# A minibinder against a MaoC-like dehydratase

The target is a MaoC-like dehydratase from Rhodopseudomonas. Its site combines an exposed strand edge around V85 to W90, a helical surface bearing F34, W59 and M66, and neighboring loops.

Target sequence: MTLLTFEDFPPGHFGHFGPRRVTREEITAFAAEFDPQPMHLDERAAASSMLKGLSGSGWHLCSIMMRMMYDGYIKNTASLGSPGVNEMRWMAPFRPGDDLTIDVEVVEARVSNSRPDTGIVTFKCYVRNGRGQMLCEMVSPIIIRRREAVANESN

Starting binder, 92 residues: DDFDFDDDGWITRTYTFRFKDDDGDDELVGTLTLGYRKNDDGNDEYKMSFFVRRADGDDDDFFWWPFYDQFEQNLRFFTDAFRDFFSDVEDS

Backbone model:
């Protein structure tokens, strides 16, 4: 598999990844450790909550999305990391049994002024469930090495 | 009590966190902004932004912080801030 570099990310649609099935067990395990609200842990409490049923933590959805990006393309990309997240929006809950998919778009790609051997690629990632409902959007920059820089390191 | 409001009707609050990198000598600053609004359809929307920089450095020194690799390690930070934000939003 060929390593992706900055030159592989022109603006526009990049890819579609998944499905990734979500289980009840992972929802409750994540919540128990990181976000122990009753609506993420207990069916009866969740049924009377604003969300009208058991749902996963929004932070859990964020971590699932990041893992889907990693498995989809970042693991094969000359990535140096990211300084953070421009914006993440949560629009709807995800639930046990959902089949999550992501669509990834390159919003902007530019060479770094301060580090010209790298580029900054801004991705927009959309998360949907199996019914096509939009659950979450994220805009985040990823720092990616240019092809020449990768070639020089290899000898 | 001290929420900010933007032009799109978002109620926002910013949280600043200071921590040290793995070596323990460099101080890092994380800035988390959380937001809430009820959209035109009457549904709740939430948002966040988050960036990390060196406390004493230039803007470009830490533009490649390993946010994606370190996300899980910072989750308690995020969930504590979100719990505080939710509590205050519900009371207003």
């Amino acid at each position: 598999m060929t390593l992706l570099t900055f030159e592989d990310f022109p603006p526009g649609h990049f890819g579609h990844f998944g499905p990734r099935r979500v289980t009840r067990e992972e929802i409750t395990a994540f919540a128990a450790e990181f976000d122990p609200q009753p609506m993420h842990l207990d069916e009866r409490a969740a049924a009377s909550s604003m969300l009208k049923g058991l749902s996963g933590s929004g932070w859990h959805l964020c971590s699932i999305m990041m893992r889907m990006m990693y498995d989809g393309y970042i693991k094969n990309t000359a990535s140096l990391g990211s300084p953070g997240v421009n914006e993440m929006r949560w629009m709807a809950p995800f639930r046990p049994g959902d089949d999550l998919t992501i669509d990834v778009e390159v919003v902007e790609a530019r060479v770094s002024n301060s580090r010209p051997d790298t580029g900054i690629v801004t991705f927009k990632c959309y998360v949907r469930n199996g019914r096509g409902q939009m659950l979450c959007e994220m805009v985040s920059p990823i720092i990616i090495r240019r092809r020449e820089a990768v070639a020089n390191e290899s000898n | 009590d001290d929420f900010d409001f933007d032009d799109d009707g978002w109620i926002t609050r910013t949280y600043t966190f200071r921590f040290k990198d793995d070596d323990g000598d460099d101080e890092l600053v994380g800035t988390l902004t959380l937001g809430y609004r009820k959209n035109d359809d009457g549904n709740d929307e939430y948002k966040m932004s988050f960036f990390v920089r060196r406390a004493d450095g230039d803007d470009d020194d830490f533009f490649w912080w390993p946010f994606y690799d370190q996300f899980e390690q910072n989750l308690r930070f995020f969930t504590d801030a979100f719990r505080d934000f939710f509590s205050d939003v519900e009371d207003s």

The binder pairs its fourth strand with the target's strand edge and lays its helix against the helical surface, with a loop connecting the two. All structures here are models, and every statement about binding is a prediction drawn from them, not a measurement. Substitutions are always in the binder, and each design is made from, and compared with, the best design so far.

## The paired strand and the helix face

M48Q+F51M+F63M gives a large predicted loss. On the binder strand, M48 packs against target W59, V85, M88 and W90, whereas glutamine keeps the backbone pairing but loses the V85 and M88 packing. M51 trades target N86 for P141, and loop position 63 remains marginal. A polar amide in a hydrophobic pocket is a plausible cost, though not one tested alone here.

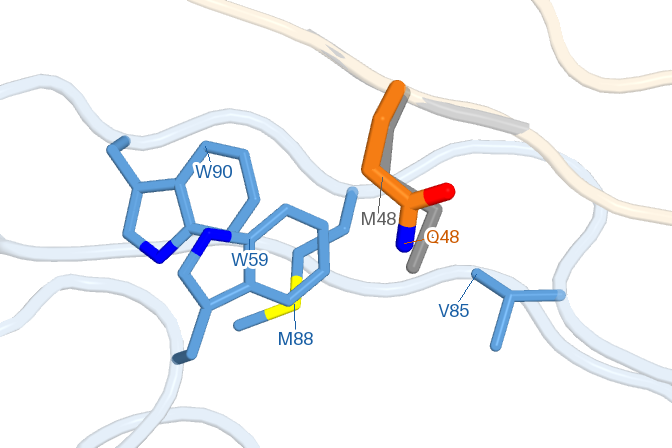
M48Q beside target W59, V85, M88 and W90, with the old side chain gray, the new one orange and target residues blue. These views use one predicted model apiece and draw its polar contacts as dashes; the discussion ignores those that don't recur across predictions.

With E45D+Y68F+F71H, predicted affinity decreases sharply. In the binder helix, F68 lacks the hydroxyl for a hydrogen bond to target S140 and also loses target I142. F71 rests on target W59, C62, S63 and M66, but the smaller, more polar histidine holds no stable contact. A new salt bridge from strand residue D45 to target R89 apparently cannot compensate.

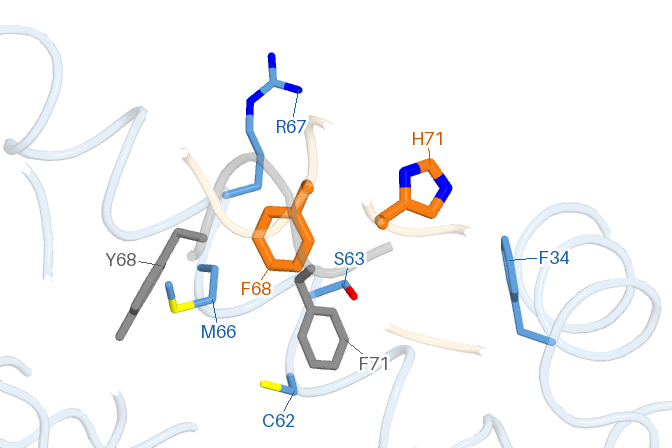
Y68F and F71H near target F34, C62, S63, M66 and R67, with the old binder laid onto the new pose.

W10E+F51Y+F78Y ranks lower. F51 lies along target P83, G84, V85 and N86, while tyrosine retains only P83, perhaps because its hydroxyl is hard to accommodate there. Y78 in the helix still meets target W59, and position 10, on another strand, has little contact to lose.

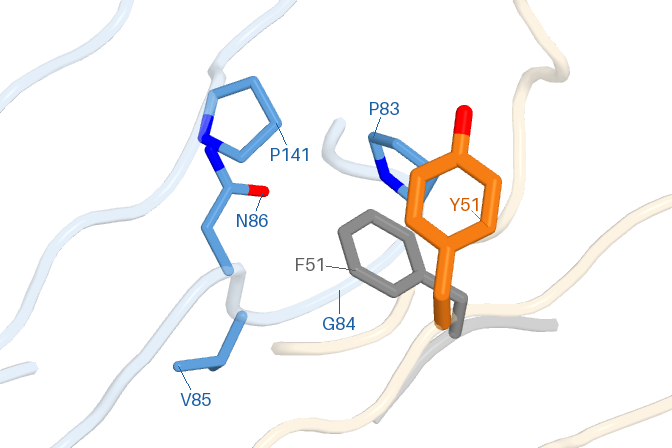
F51Y with target P83, G84, V85, N86 and P141.

## The helix and its surroundings

R76K leaves predicted affinity essentially unchanged. This helix arginine only grazes target E33 and F34, and lysine keeps the charge without a persistent contact. The starting design remains the best design so far.

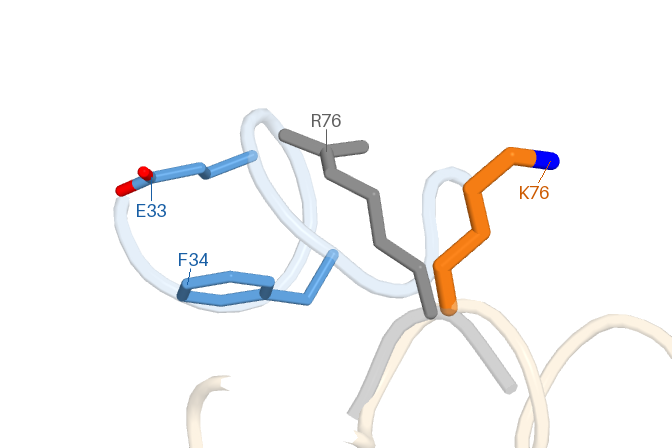
R76K near target E33 and F34.

D44N+P66A+F82L brings a large predicted loss. Strand position 44 stays peripheral, and L82 packs on target W59 as phenylalanine does. Elsewhere, binder W65 loses its backbone hydrogen bond to target S82, and binder F71 loses target C62 and S63. P66 itself hardly reaches the target, but its rigid ring may help position the loop and the helix that follows.

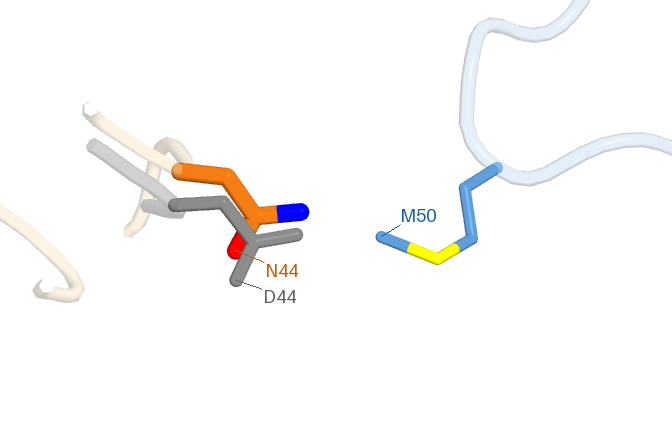
D44N near target M50.

Predicted affinity decreases with K47R+M48L+E72H. On the strand, R47 preserves the salt bridge to target E87 but no longer packs on target R89, and L48 keeps all of methionine's partners. In the helix, H72 exchanges packing on target F34 for a hydrogen bond to target S63. These modest shifts do not identify a single cause.

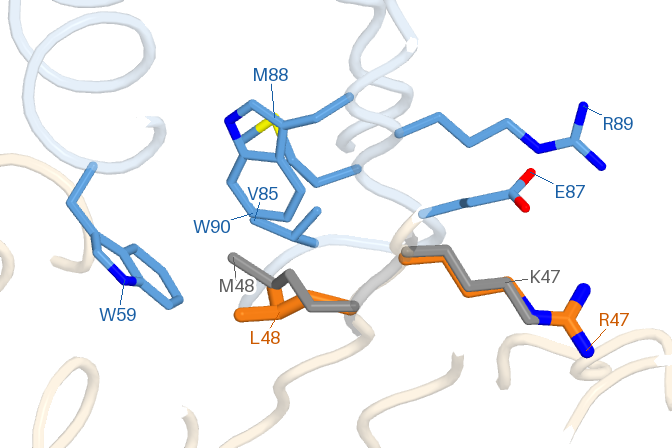
M48L and K47R with target W59, V85, E87, M88, R89 and W90.

F82Q produces a predicted gain and becomes the best design so far. Late in the binder helix, phenylalanine simply packs on target W59, whereas glutamine forms hydrogen bonds to both W59 and D35 of the target. An amide can donate and accept hydrogen bonds, which seems to suit this polar rim of the hydrophobic patch. As the only substitution, it accounts for the gain, even though binder T79 loses its packing on target D35.

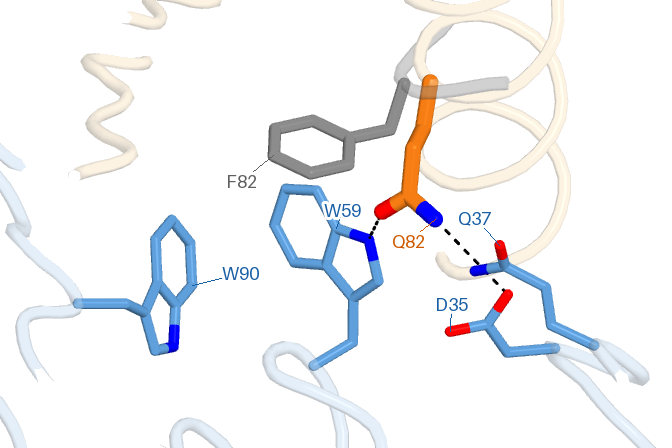
F82Q with target D35, Q37, W59 and W90.

W65F+Q73L+Q82F ranks lower. Loop position 65 keeps its backbone hydrogen bond to target S82, and helix position 73 has no lasting contact with either side chain. Restoring F82 removes both of glutamine's hydrogen bonds and leaves only a glancing contact with target W59, consistent with the previous result.

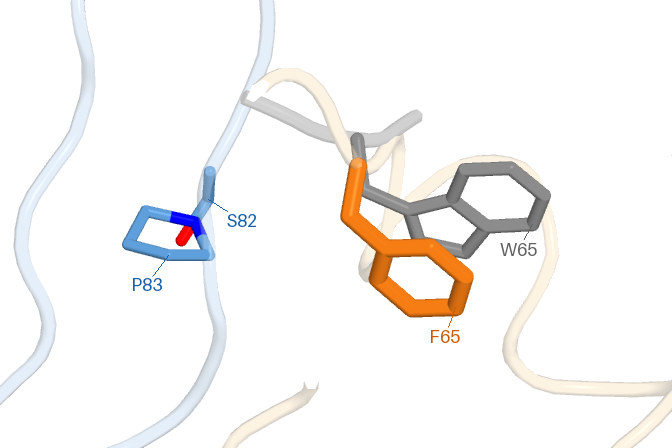
W65F beside target S82 and P83.

For E45M+F78W+Q82R, the result is a predicted loss. R82 forms a salt bridge with target D35 and packs on target W59, but gives up the hydrogen bond to W59. W78 adds bulk without new partners, M45 stays marginal, and binder L34 and Y46 lose packing on target W59 and W90, respectively. Larger side chains may crowd this corner.

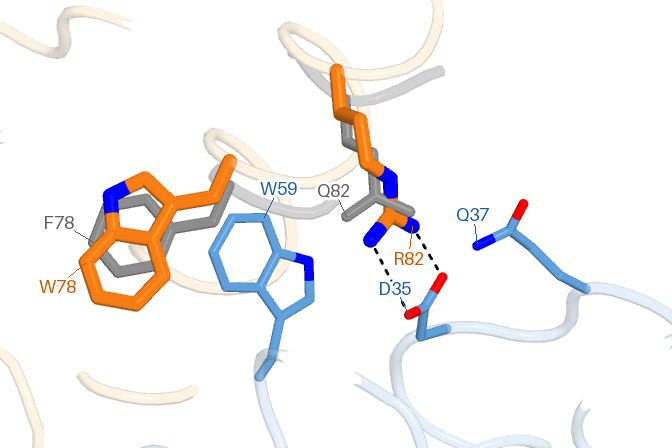
Q82R and F78W with target D35, Q37 and W59.

## The connecting loop and its flanks

W64Y makes no appreciable difference to predicted affinity. In the F82Q design, this loop tryptophan packs on target L80 and G81 and hydrogen bonds to the L80 backbone. Tyrosine keeps only the L80 packing, suggesting that the other contacts contribute little. W64 stays for now.

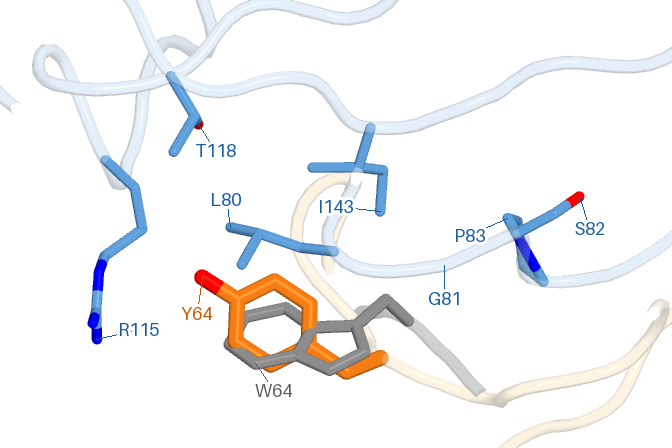
W64Y with target L80, G81, S82, P83, R115, T118 and I143.

F62Y+L75F+F78Q ranks far lower. In the helix, Q78 nearly loses the contact that phenylalanine makes with target W59, while F75 reaches the same target F30, F34 and W59 as leucine. Loop residue 62 shifts from target R115 to P83, and binder Q82 loses its hydrogen bond to target D35. Weaker hydrophobic cover over W59 is one likely contributor.

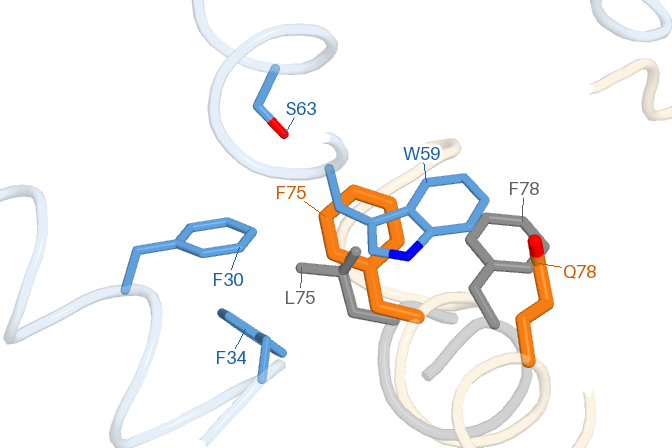
L75F and F78Q with target F30, F34, W59 and S63.

S49R ranks about level with the best design so far and is not kept. Serine on the paired strand just brushes target V85 and N86. Arginine's longer chain packs on N86 but finds no salt bridge, so an added contact need not improve the prediction.

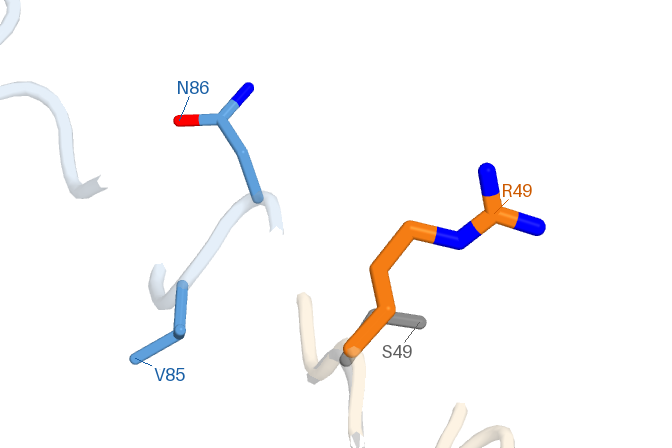
S49R beside target V85 and N86.

Predicted affinity increases with Y46Q+W64A+D80K, and all three substitutions carry forward. Q46 keeps the strand's backbone hydrogen bond to target W90 without tyrosine's packing, A64 retains only target L80, and K80 in the helix has no stable contact. Elsewhere, binder F51 gains target P141, F67 gains a backbone hydrogen bond to target S82, and T79 packs on target F34, although Q82 loses its bond to target D35. Removing bulk may let the binder seat better, but no one substitution can be credited.

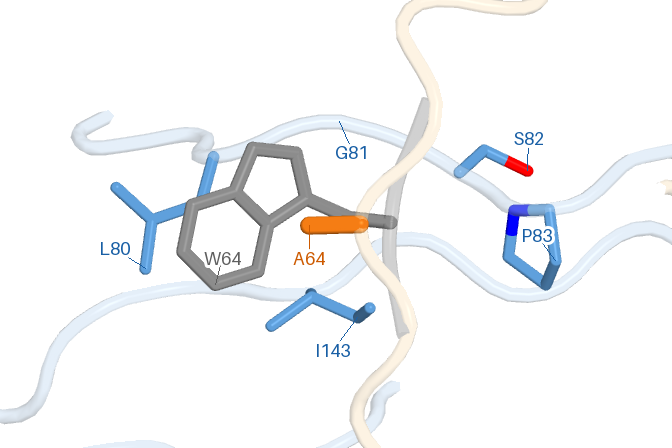
W64A with target L80, G81, S82, P83 and I143.

## The hydrophobic center and the adjoining loop

A64W+Y68R+Q82F causes a large predicted loss. Y68 packs on target M66, M69, S82, M138 and I142 and hydrogen bonds to S140, whereas arginine holds none of these. A charged group is probably a poor match for that largely nonpolar pocket. F82 gives up the hydrogen bond to target W59, and the loop rearranges, with W64 taking over from W65 in backbone bonding to target S82.

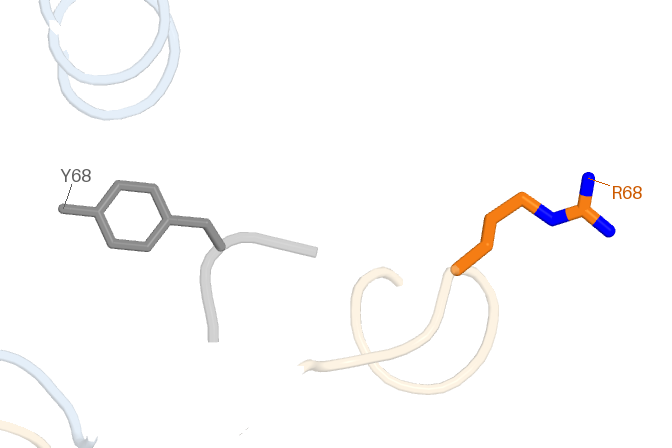
Y68R, with the old binder laid onto the new pose and no target residue close enough to be drawn.

M48N on its own ranks lower. Like glutamine earlier, asparagine keeps the backbone pairing and the packing on target W59 and W90 but loses packing on target V85 and M88. Binder F67 also loses its hydrogen bond to target S82. This single substitution supports the inference that the pocket prefers a larger, nonpolar side chain.

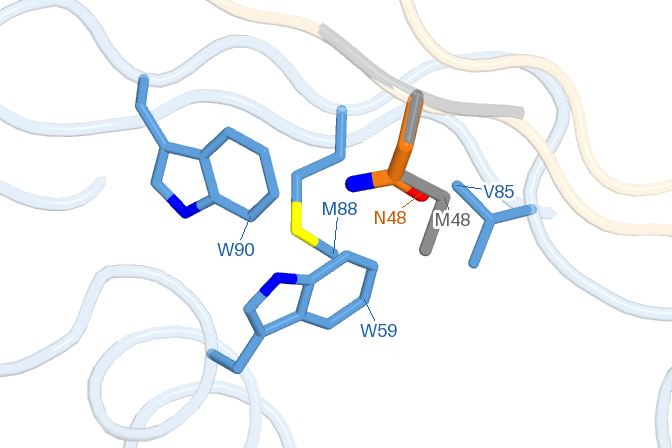
M48N with target W59, V85, M88 and W90.

With M48F+D61L+F63Y, predicted affinity holds roughly steady, and the design is not adopted. F48 keeps all of methionine's contacts and adds target C62. In the loop, L61 forfeits aspartate's salt bridge to target R110, while Y63 stays peripheral. Fuller packing and a lost charge pair may cancel, though both could also be minor.

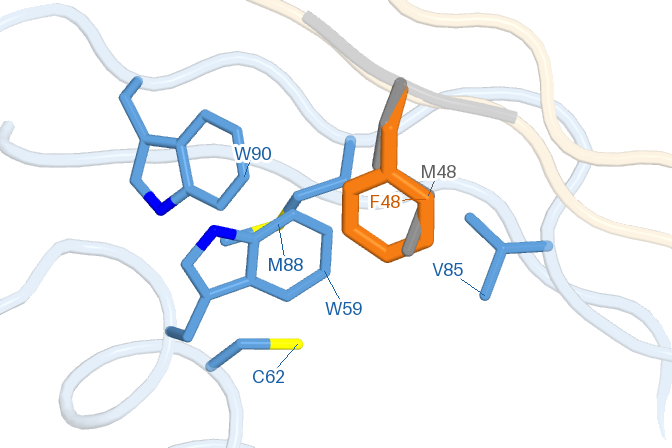
M48F with target W59, C62, V85, M88 and W90.

M48F+D61E+F62D yields a predicted gain and is kept. F48 again reaches target C62, but now E61 preserves the salt bridge to target R110 and packs against it too. D62 gives up phenylalanine's packing on target R115, retains target S112 and I120, and hydrogen bonds to target S112 and S114. Since both designs contain F48, their difference points to the loop, where acidic residues appear to complement the target's arginines and serines.

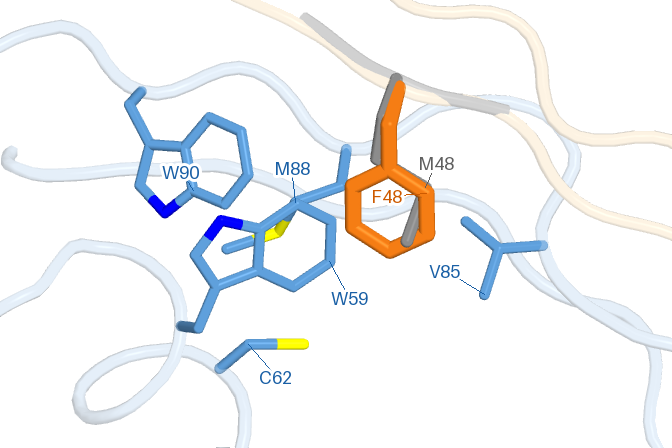
M48F among target W59, C62, V85, M88 and W90.

## What the target asks of a binder

The best design overall carries Y46Q+M48F+D61E+F62D+W64A+D80K+F82Q. It ranks far higher than the start, and its interface is predicted with confidence.

Final binder: DDFDFDDDGWITRTYTFRFKDDDGDDELVGTLTLGYRKNDDGNDEQKFSFFVRRADGDDDEDFAWPFYDQFEQNLRFFTKAQRDFFSDVEDS

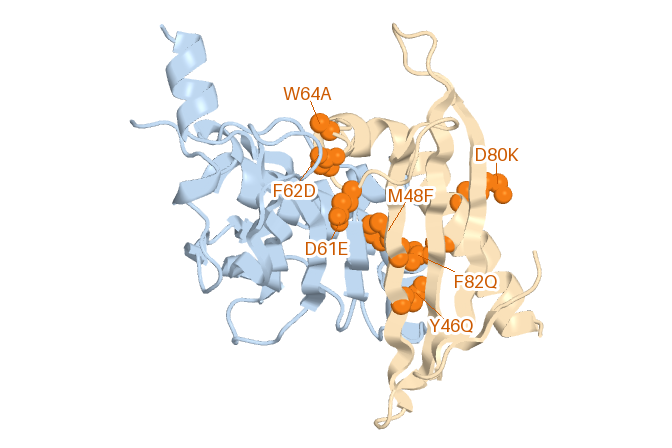
The final complex, with the target pale blue, the binder pale orange and side chains that differ from the start as orange spheres.

The predictions favor a binder strand whose positions 46, 48, 50 and 52 pair through the backbone with target W90, M88, V85 and P83. Position 48 is best filled by a large hydrophobic side chain, such as phenylalanine or methionine, reaching between target W59, V85, M88 and W90. Binder F51 covers target P83 to N86, and K47 pairs with target E87.

On the binder helix, the models favor keeping F67, Y68, F71, L75 and F78 against the target surface around M66, W59 and F34, with Y68 also hydrogen bonding to target S140. At the rim, a neutral amide at position 82 can hydrogen bond to target W59, and binder R76 and R83 form salt bridges with target E33 and D35 in the final model. In the loop, the favored combination has acidic residues at 61 and 62 facing target R110, S112 and S114, and alanine suffices at 64.

The predictions argue most directly against a small polar residue at 48 and against phenylalanine in place of glutamine at 82. Replacing the aromatic residues at 68, 71 or 78 with polar or charged ones, or removing P66, also looks risky, although that evidence comes only from combined substitutions.